# A minibinder on the surface of BetI

The starting design is an 89-residue minibinder modelled against the HTH-type transcriptional regulator BetI from a Rhodospirillaceae bacterium. Every structure and outcome described here is a computational prediction, not a laboratory measurement.

Target sequence: MPKVGMEPVRRKQLIEATITSIHQDGFQDATVARISRRAGLSVGLVNHYFDGKDDLLEATMQTLVDMTLADVEAGIDPRDRPLDRLMGYMQGHFAPGQRSPEAISAWLSFYAQVSERESFSGIQAAFDQALFDLLRPILAELVAPNRVEGIAQTIVSLVYGLWLRHAHDPEGFDLDMIHAIAREYVHGVVVTPGQA

Starting binder sequence: DLDAEEFRELLAIMDESEFYKFFRFFLRVAKDVAESPFDDEELEEYRDKRRDMVEAYRIFRSGGPNDENLEDFAKKMVELLEFILEKLR

Predicted structure:
């Protein structure tokens, strides 16, 4: 059992410093020395809280996943109609916290590493599963059962693509364009009785 | 019953993973409880309080961890929970 209430605070400081270091210094140059200095902690304290740099990076990726899932789920109001819940699911991926320079840099860096590390690929797989688990129940209320999986795969892929385009050009590929594309797709695949 | 300052203090000491998992758990509990038979006025009030809470969360999330934003988020969580609990009595 950790001894004092400071352990969660110190882990949080190191994870935040890691995200900032990836953004400021780049993934390759976000060394334990730079991360610890930014957090105001010694390298020895980093090794106390994390089993080396790899453990700190894994905890950081897990935190990004948890942040994203919280943002997405917050966008799904359970009392909304199913179509509004679906739009809320998609819009949650573009909540302000998902679009900060720090979040963008961190996600792009970790995505580049997924195929190189089994632990990152495992975290990514669990993240994708959680996204589908939020999405499938909504789609089940909107489309025929045999269409749910195909549409779910398309929506998750579309969101990744929209996010990536926004990440590379936030001013040119803005939220209004993203929302219009998402609405067009959703309207087109969700049956519109009486020819909307 | 539920003290917003004590709740804020609890949130402030959670590690990052615990904080977001707890918030997701809270959203799910609030959903389950809010599926009680609300009339139209109660449903609109629920939606307003949830919207305020989500906005406070998003401000806290975007502005980084500062005491004022965390306090506002915690207050909105408590207000929503108290509303739901009052309607279930």
């Amino acid at each position: 059992m950790p001894k004092v209430g400071m352990e969660p605070v110190r882990r949080k400081q190191l994870i935040e410093a890691t995200i900032t270091s990836i953004h400021q210094d780049g993934f390759q140059d976000a060394t334990v020395a730079r991360i610890s200095r930014r957090a105001g902690l010694s390298v020895g304290l980093v090794n106390h809280y994390f089993d080396g740099k790899d453990d700190l990076l894994e905890a950081t990726m897990q935190t990004l996943v948890d942040m994203t899932l919280a943002d997405v789920e917050a966008g799904i109001d359970p009392r909304d109609r199913p179509l509004d819940r679906l739009m809320g699911y998609m819009q949650g991926h573009f909540a302000p916290g998902q679009r900060s320079p720090e979040a963008i840099s961190a996600w792009l860096s970790f995505y580049a590493q997924v195929s190189e590390r089994e632990s990152f690929s495992g975290i990514q797989a669990a993240f994708d599963q959680a996204l589908f688990d939020l999405l499938r129940p909504i789609l089940a209320e909107l489309v025929a059962p045999n269409r749910v999986e195909g549409i779910a795969q398309t929506i998750v892929s579309l969101v990744y693509g929209l996010w990536l385009r926004h990440a590379h050009d936030p001013e040119g590929f803005d939220l209004d364009m993203i929302h219009a594309i998402a609405r067009e797709y959703v309207h087109g695949v969700v049956v519109t009785p009486g020819q909307a | 019953d539920l003290d917003a300052e004590e709740f804020r203090e609890l949130l402030a000491i959670m590690d990052e993973s615990e904080f977001y998992k707890f918030f997701r758990f809270f959203l799910r509990v609030a959903k389950d409880v809010a599926e009680s038979p609300f009339d139209d006025e109660e449903l609109e009030e629920y939606r307003d309080k949830r919207r305020d809470m989500v906005e406070a969360y998003r401000i806290f999330r975007s502005g980084g961890p500062n005491d004022e934003n965390l306090e506002d988020f915690a207050k909105k969580m408590v207000e929503l929970l108290e509303f739901i609990l009052e309607k279930l009595r």

The binder's helix 2 lies along a target helix that presents the acidic D66 and E73 among the nonpolar M67, L69, A70 and A74. Binder helix 3 reaches target D71 and the loop from I76 to R79. Each variant is built from the best design so far, the incumbent, and compared with it.

## Helix 2 along the target helix

The first variant combines F23→M and R24→L. Binder F23 rests against target A74, while R24 lies across L69 and A70 and forms a salt bridge with E73. Predicted affinity is far lower, and the model cannot place the binder reliably. Removing a ring and a charge pair together may leave too little to anchor the helix, but their effects cannot be separated here.

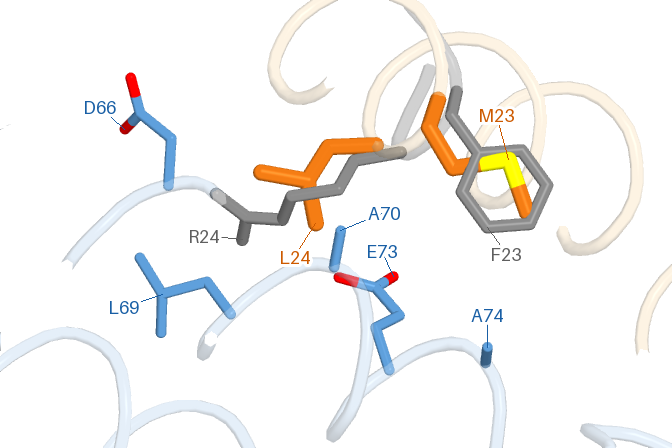
R24→L and F23→M near target L69, A70, E73 and A74, with old side chains in gray, new ones in orange and target residues in blue. These views use one predicted model apiece and draw its polar contacts as dashes; only those that persist from model to model count as bonds in the text.

L27→R replaces a binder leucine that sits against target E73 and A74. This variant has lower predicted affinity. The arginine pairs with E73 and touches I76 and P78, but the binder shifts, and its S17 loses a hydrogen bond to target D66. A new salt bridge apparently does not make up for disturbing the fit.

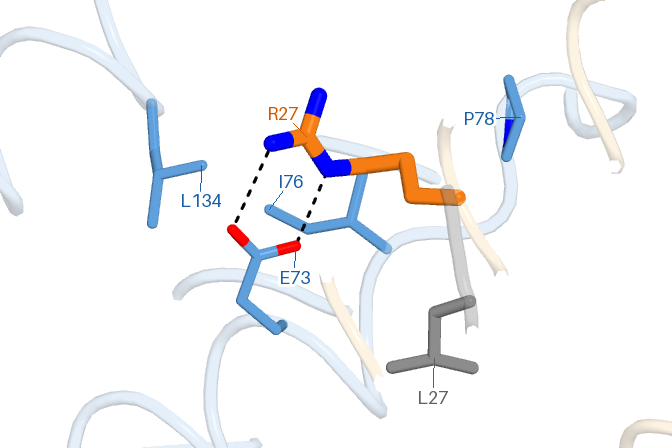
L27→R with target E73, I76 and P78, the old binder overlaid on the new pose.

Binder Y20 spreads over target D66, M67 and A70. With Y20→M, predicted affinity is much lower. Methionine reaches the same residues, and only binder R61's contact with target G97 disappears, so the contacts alone do not explain the drop. A broad, rigid ring may cover this patch better than a flexible chain.

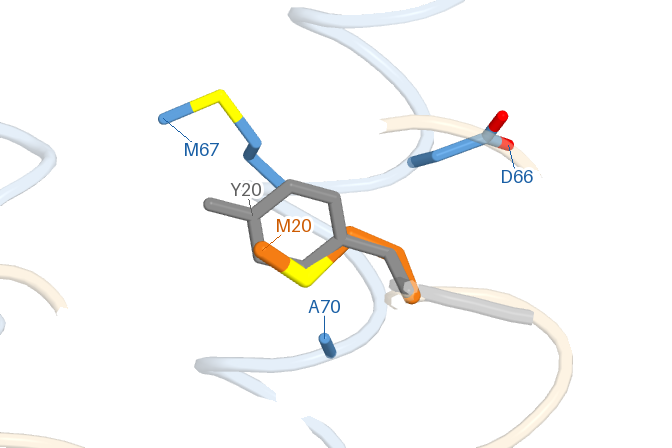
Y20→M beside target D66, M67 and A70.

R24→M changes, on its own, the binder arginine that covers target L69 and A70 and pairs with E73. Predicted affinity comes out lower. Methionine keeps the nonpolar contacts but offers the carboxylate nothing, and binder R61 again leaves target G97. Position 24 seems to need a polar tip as well as a stem that packs.

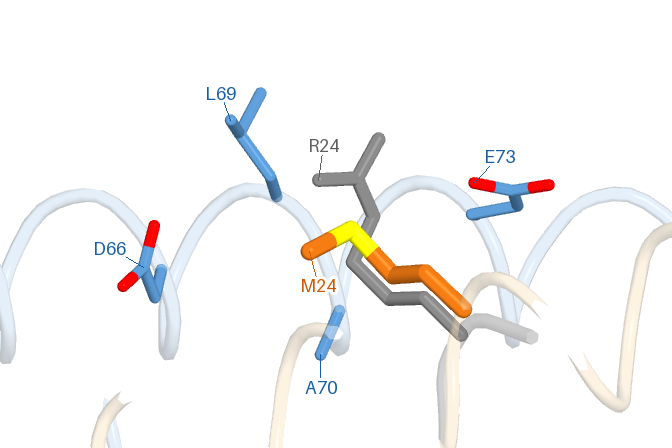
R24→M among target D66, L69, A70 and E73.

Next comes K21→R, at a binder lysine that leans on target D66. Predicted affinity is higher, and this variant becomes the incumbent. Arginine preserves the packing and adds a salt bridge to D66. Its longer reach and broad guanidinium group probably meet the carboxylate more easily than lysine's amine does.

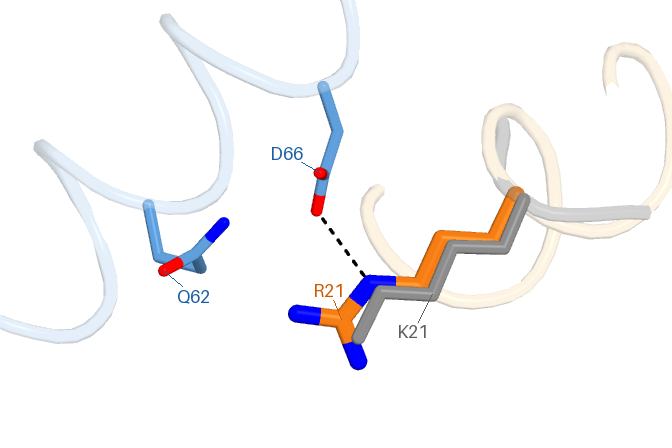
K21→R near target Q62 and D66.

## Contacts across both helices

On helix 3, R61→Y replaces a binder arginine that touches target M67 and G97 and pairs with D71. The result is a far lower predicted affinity. Of those partners, tyrosine retains only M67. The lost salt bridge may contribute, or a stiff, bulky ring may simply suit this space poorly.

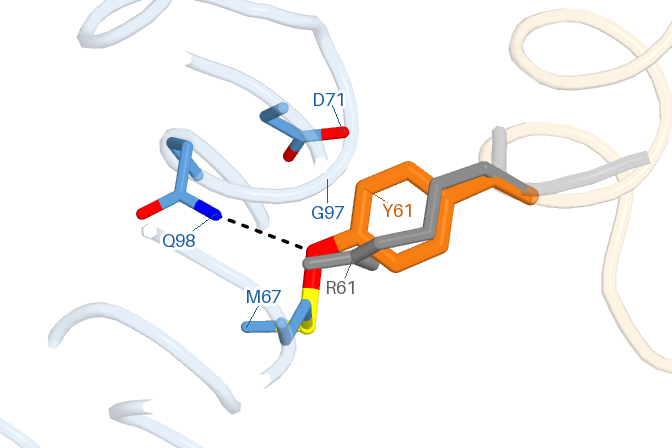
R61→Y with target M67, D71, G97 and Q98.

R21→L and R50→L are made together. Binder R21 holds the salt bridge to target D66, while R50 hydrogen-bonds to the backbone of I76 and lies against D77 and P78. Predicted affinity is much lower, with no dependable pose. Leucine can form neither polar interaction, so the binder plausibly loses its hold on both the target helix and the loop. Which loss matters more is unknown.

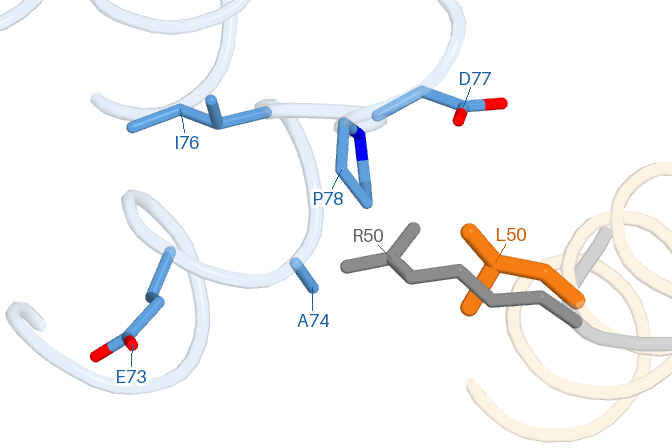
R50→L near target I76, D77 and P78, with the variant overlaid on the earlier design's pose.

Another pair, Y20→E and L27→R, alters the binder's contacts with target D66, M67 and A70 and with E73 and A74, respectively. Here predicted affinity is far lower, and the binder's position becomes uncertain. Glutamate would bring negative charge close to D66 while giving up the ring. L27→R is already unfavorable alone, so both substitutions are suspects.

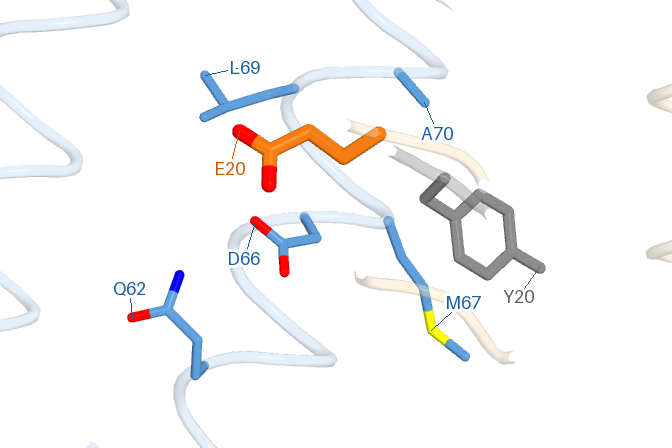
Y20→E near target D66, M67 and A70, with the variant overlaid on the earlier design's pose.

S17→T comes with F23→Y. In the incumbent, binder S17 hydrogen-bonds to target D66, and F23 only grazes A70 and A74. The pair gives a much lower predicted affinity. Y23 settles against A70, but T17 merely brushes D66, and the binder also loses the R21 salt bridge to D66 and the Y57 hydrogen bond to D71. Some new contacts form, including one between binder E16 and target R11. The added methyl and hydroxyl groups may together nudge the polar network out of alignment.

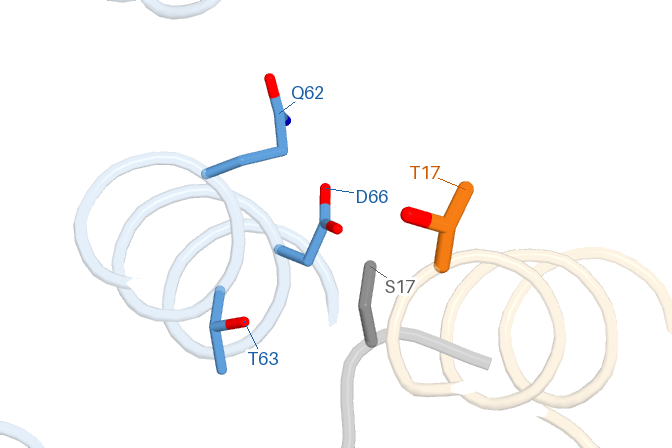
S17→T beside target Q62, T63 and D66.

## The two ends of helix 3

R47→K changes a binder arginine that lies against target R79 and forms salt bridges with D77 and D80. Predicted affinity is essentially unchanged, so the incumbent stays. Lysine gives up D77 but keeps R79 and D80, suggesting that either positive side chain serves beside this acidic loop.

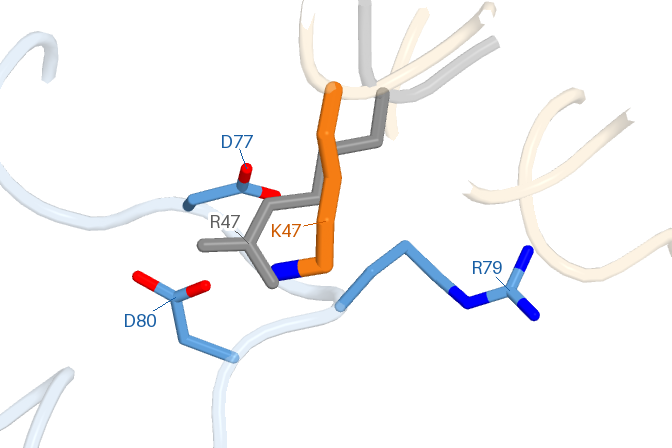
R47→K with target D77, R79 and D80.

D40→E is combined with R61→S. Binder D40 has no consistent target contact, whereas R61 touches M67 and G97 and pairs with D71. This variant's predicted affinity is higher, making it the new incumbent. E40 still has no regular partner and S61 only skims D71, but binder R58 now hydrogen-bonds to the D71 backbone and rests on target A95.

A small residue at 61 may make room for R58, although neither substitution is tested alone. The salt bridge from position 61 is evidently dispensable in this design, which makes bulk the likelier explanation for the tyrosine result.

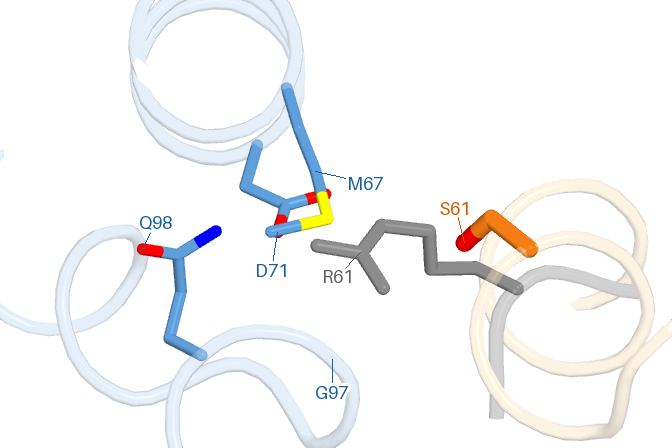
R61→S near target M67, D71, G97 and Q98.

## Around target D71, E73 and the adjoining loop

L27→N and S36→N affect binder helix 2 and the loop after it. L27 contacts target E73 and A74, and S36 makes a backbone hydrogen bond with R79. Predicted affinity is far lower, and no trustworthy pose emerges. Asparagine is a poor stand-in for leucine's nonpolar surface and is less at home in a helix. That would fit the arginine result at 27, but the loop substitution could also contribute.

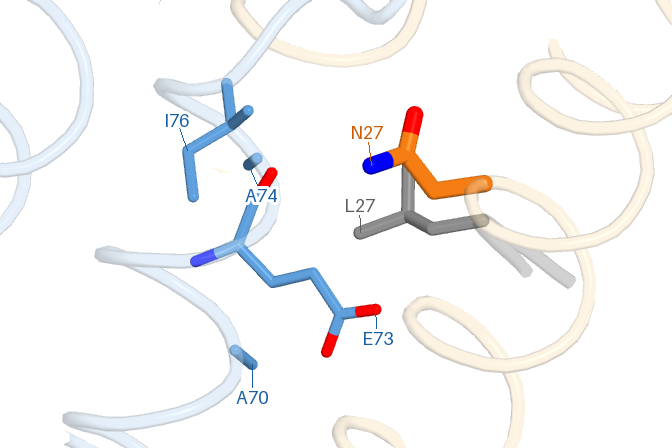
L27→N near target A70, E73, A74 and I76, with the variant overlaid on the earlier design's pose.

R24→Q and R58→Q each exchange a binder arginine for glutamine. R24 covers target L69 and A70 and pairs with E73, while R58 bonds to the D71 backbone and touches A95 and P96. With both in place, predicted affinity is higher, and the variant takes over as incumbent. Q24 keeps its packing and hydrogen-bonds to E73, and Q58 retains only P96.

The contacts do not account for the gain, and neither substitution can claim it alone. Still, the comparison with methionine suggests that position 24 needs to engage E73 but need not carry a charge.

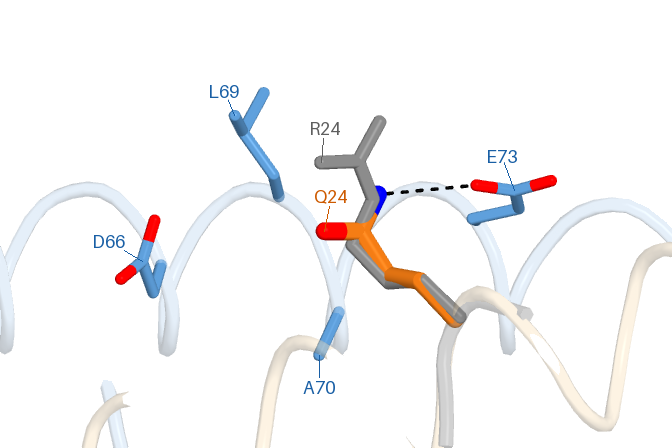
R24→Q among target D66, L69, A70 and E73.

Q24→R is paired with Y57→L. Binder Q24 sits on target L69 and A70 and bonds to E73, while Y57 both packs against and hydrogen-bonds to D71. A much lower predicted affinity follows. R24 regains its salt bridge, but L57 makes only glancing contact with A70, D71 and A74. Binder D15, R28 and R50 also lose packing against the target. Since earlier incumbents carry R24, the missing tyrosine is the likelier cause, though it is not isolated.

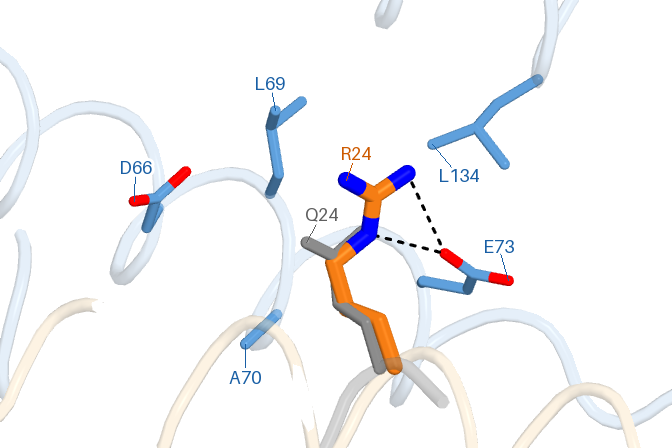
Q24→R with target D66, L69, A70 and E73.

Y46→F and Y57→L change the binder tyrosines that contact target R79 and D71, respectively. Predicted affinity is again far lower, and the model finds no convincing placement. Phenylalanine preserves the ring at 46, whereas leucine removes both ring and hydroxyl at 57. The two results with L57 point toward the D71 interaction, without clearing F46.

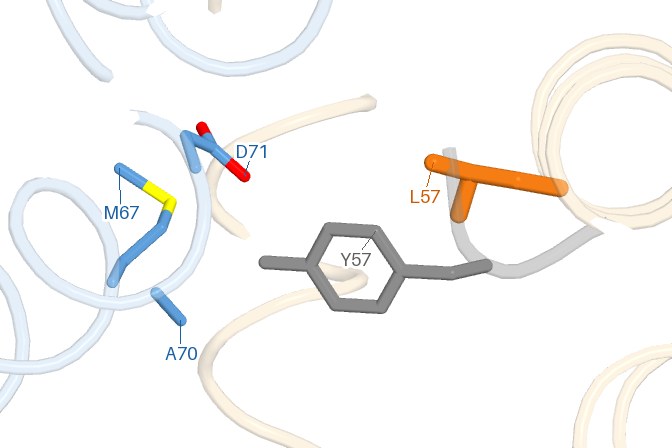
Y57→L near target M67, A70 and D71, with the variant overlaid on the earlier design's pose.

## The whole interface

The best design carries K21→R, R24→Q, D40→E, R58→Q and R61→S. Its predicted affinity is far higher than the starting design's, and its interface is modelled with confidence.

Final binder sequence: DLDAEEFRELLAIMDESEFYRFFQFFLRVAKDVAESPFDEEELEEYRDKRRDMVEAYQIFSSGGPNDENLEDFAKKMVELLEFILEKLR

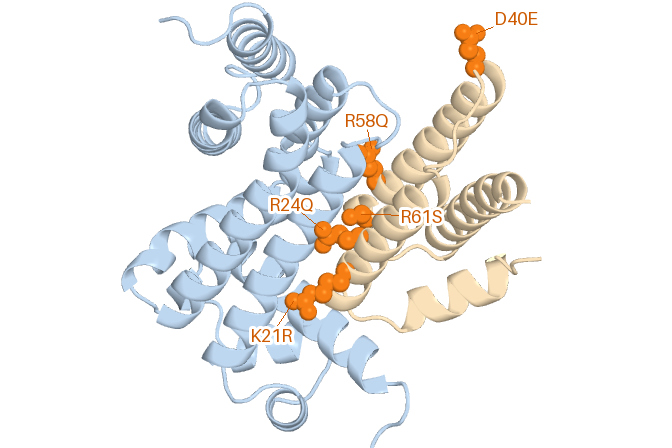
The final complex, with the target in pale blue, the binder in pale orange and side chains that differ from the start as orange spheres.

Along the target helix, the predictions favor a combination of close packing and well-placed polar groups. Binder Y20 supplies a ring over target M67 and A70, and arginine at 21 pairs with D66. Position 24 suits a side chain that covers L69 and A70 while bonding to E73, as glutamine or arginine can. Position 27 does best with nonpolar leucine against A74. With less certainty, because they change only in pairs, S17, F23, R50 and Y57 look worth keeping, with R50 holding the target loop's backbone and Y57 engaging D71.

The edges appear more permissive, accepting arginine or lysine at 47, glutamine at 58 and a small serine at 61. The predictions argue against a bulky ring at 61, losing the ring at 20, purely nonpolar replacements for the side chains that bond to the target, and adding a salt bridge at the expense of the overall fit.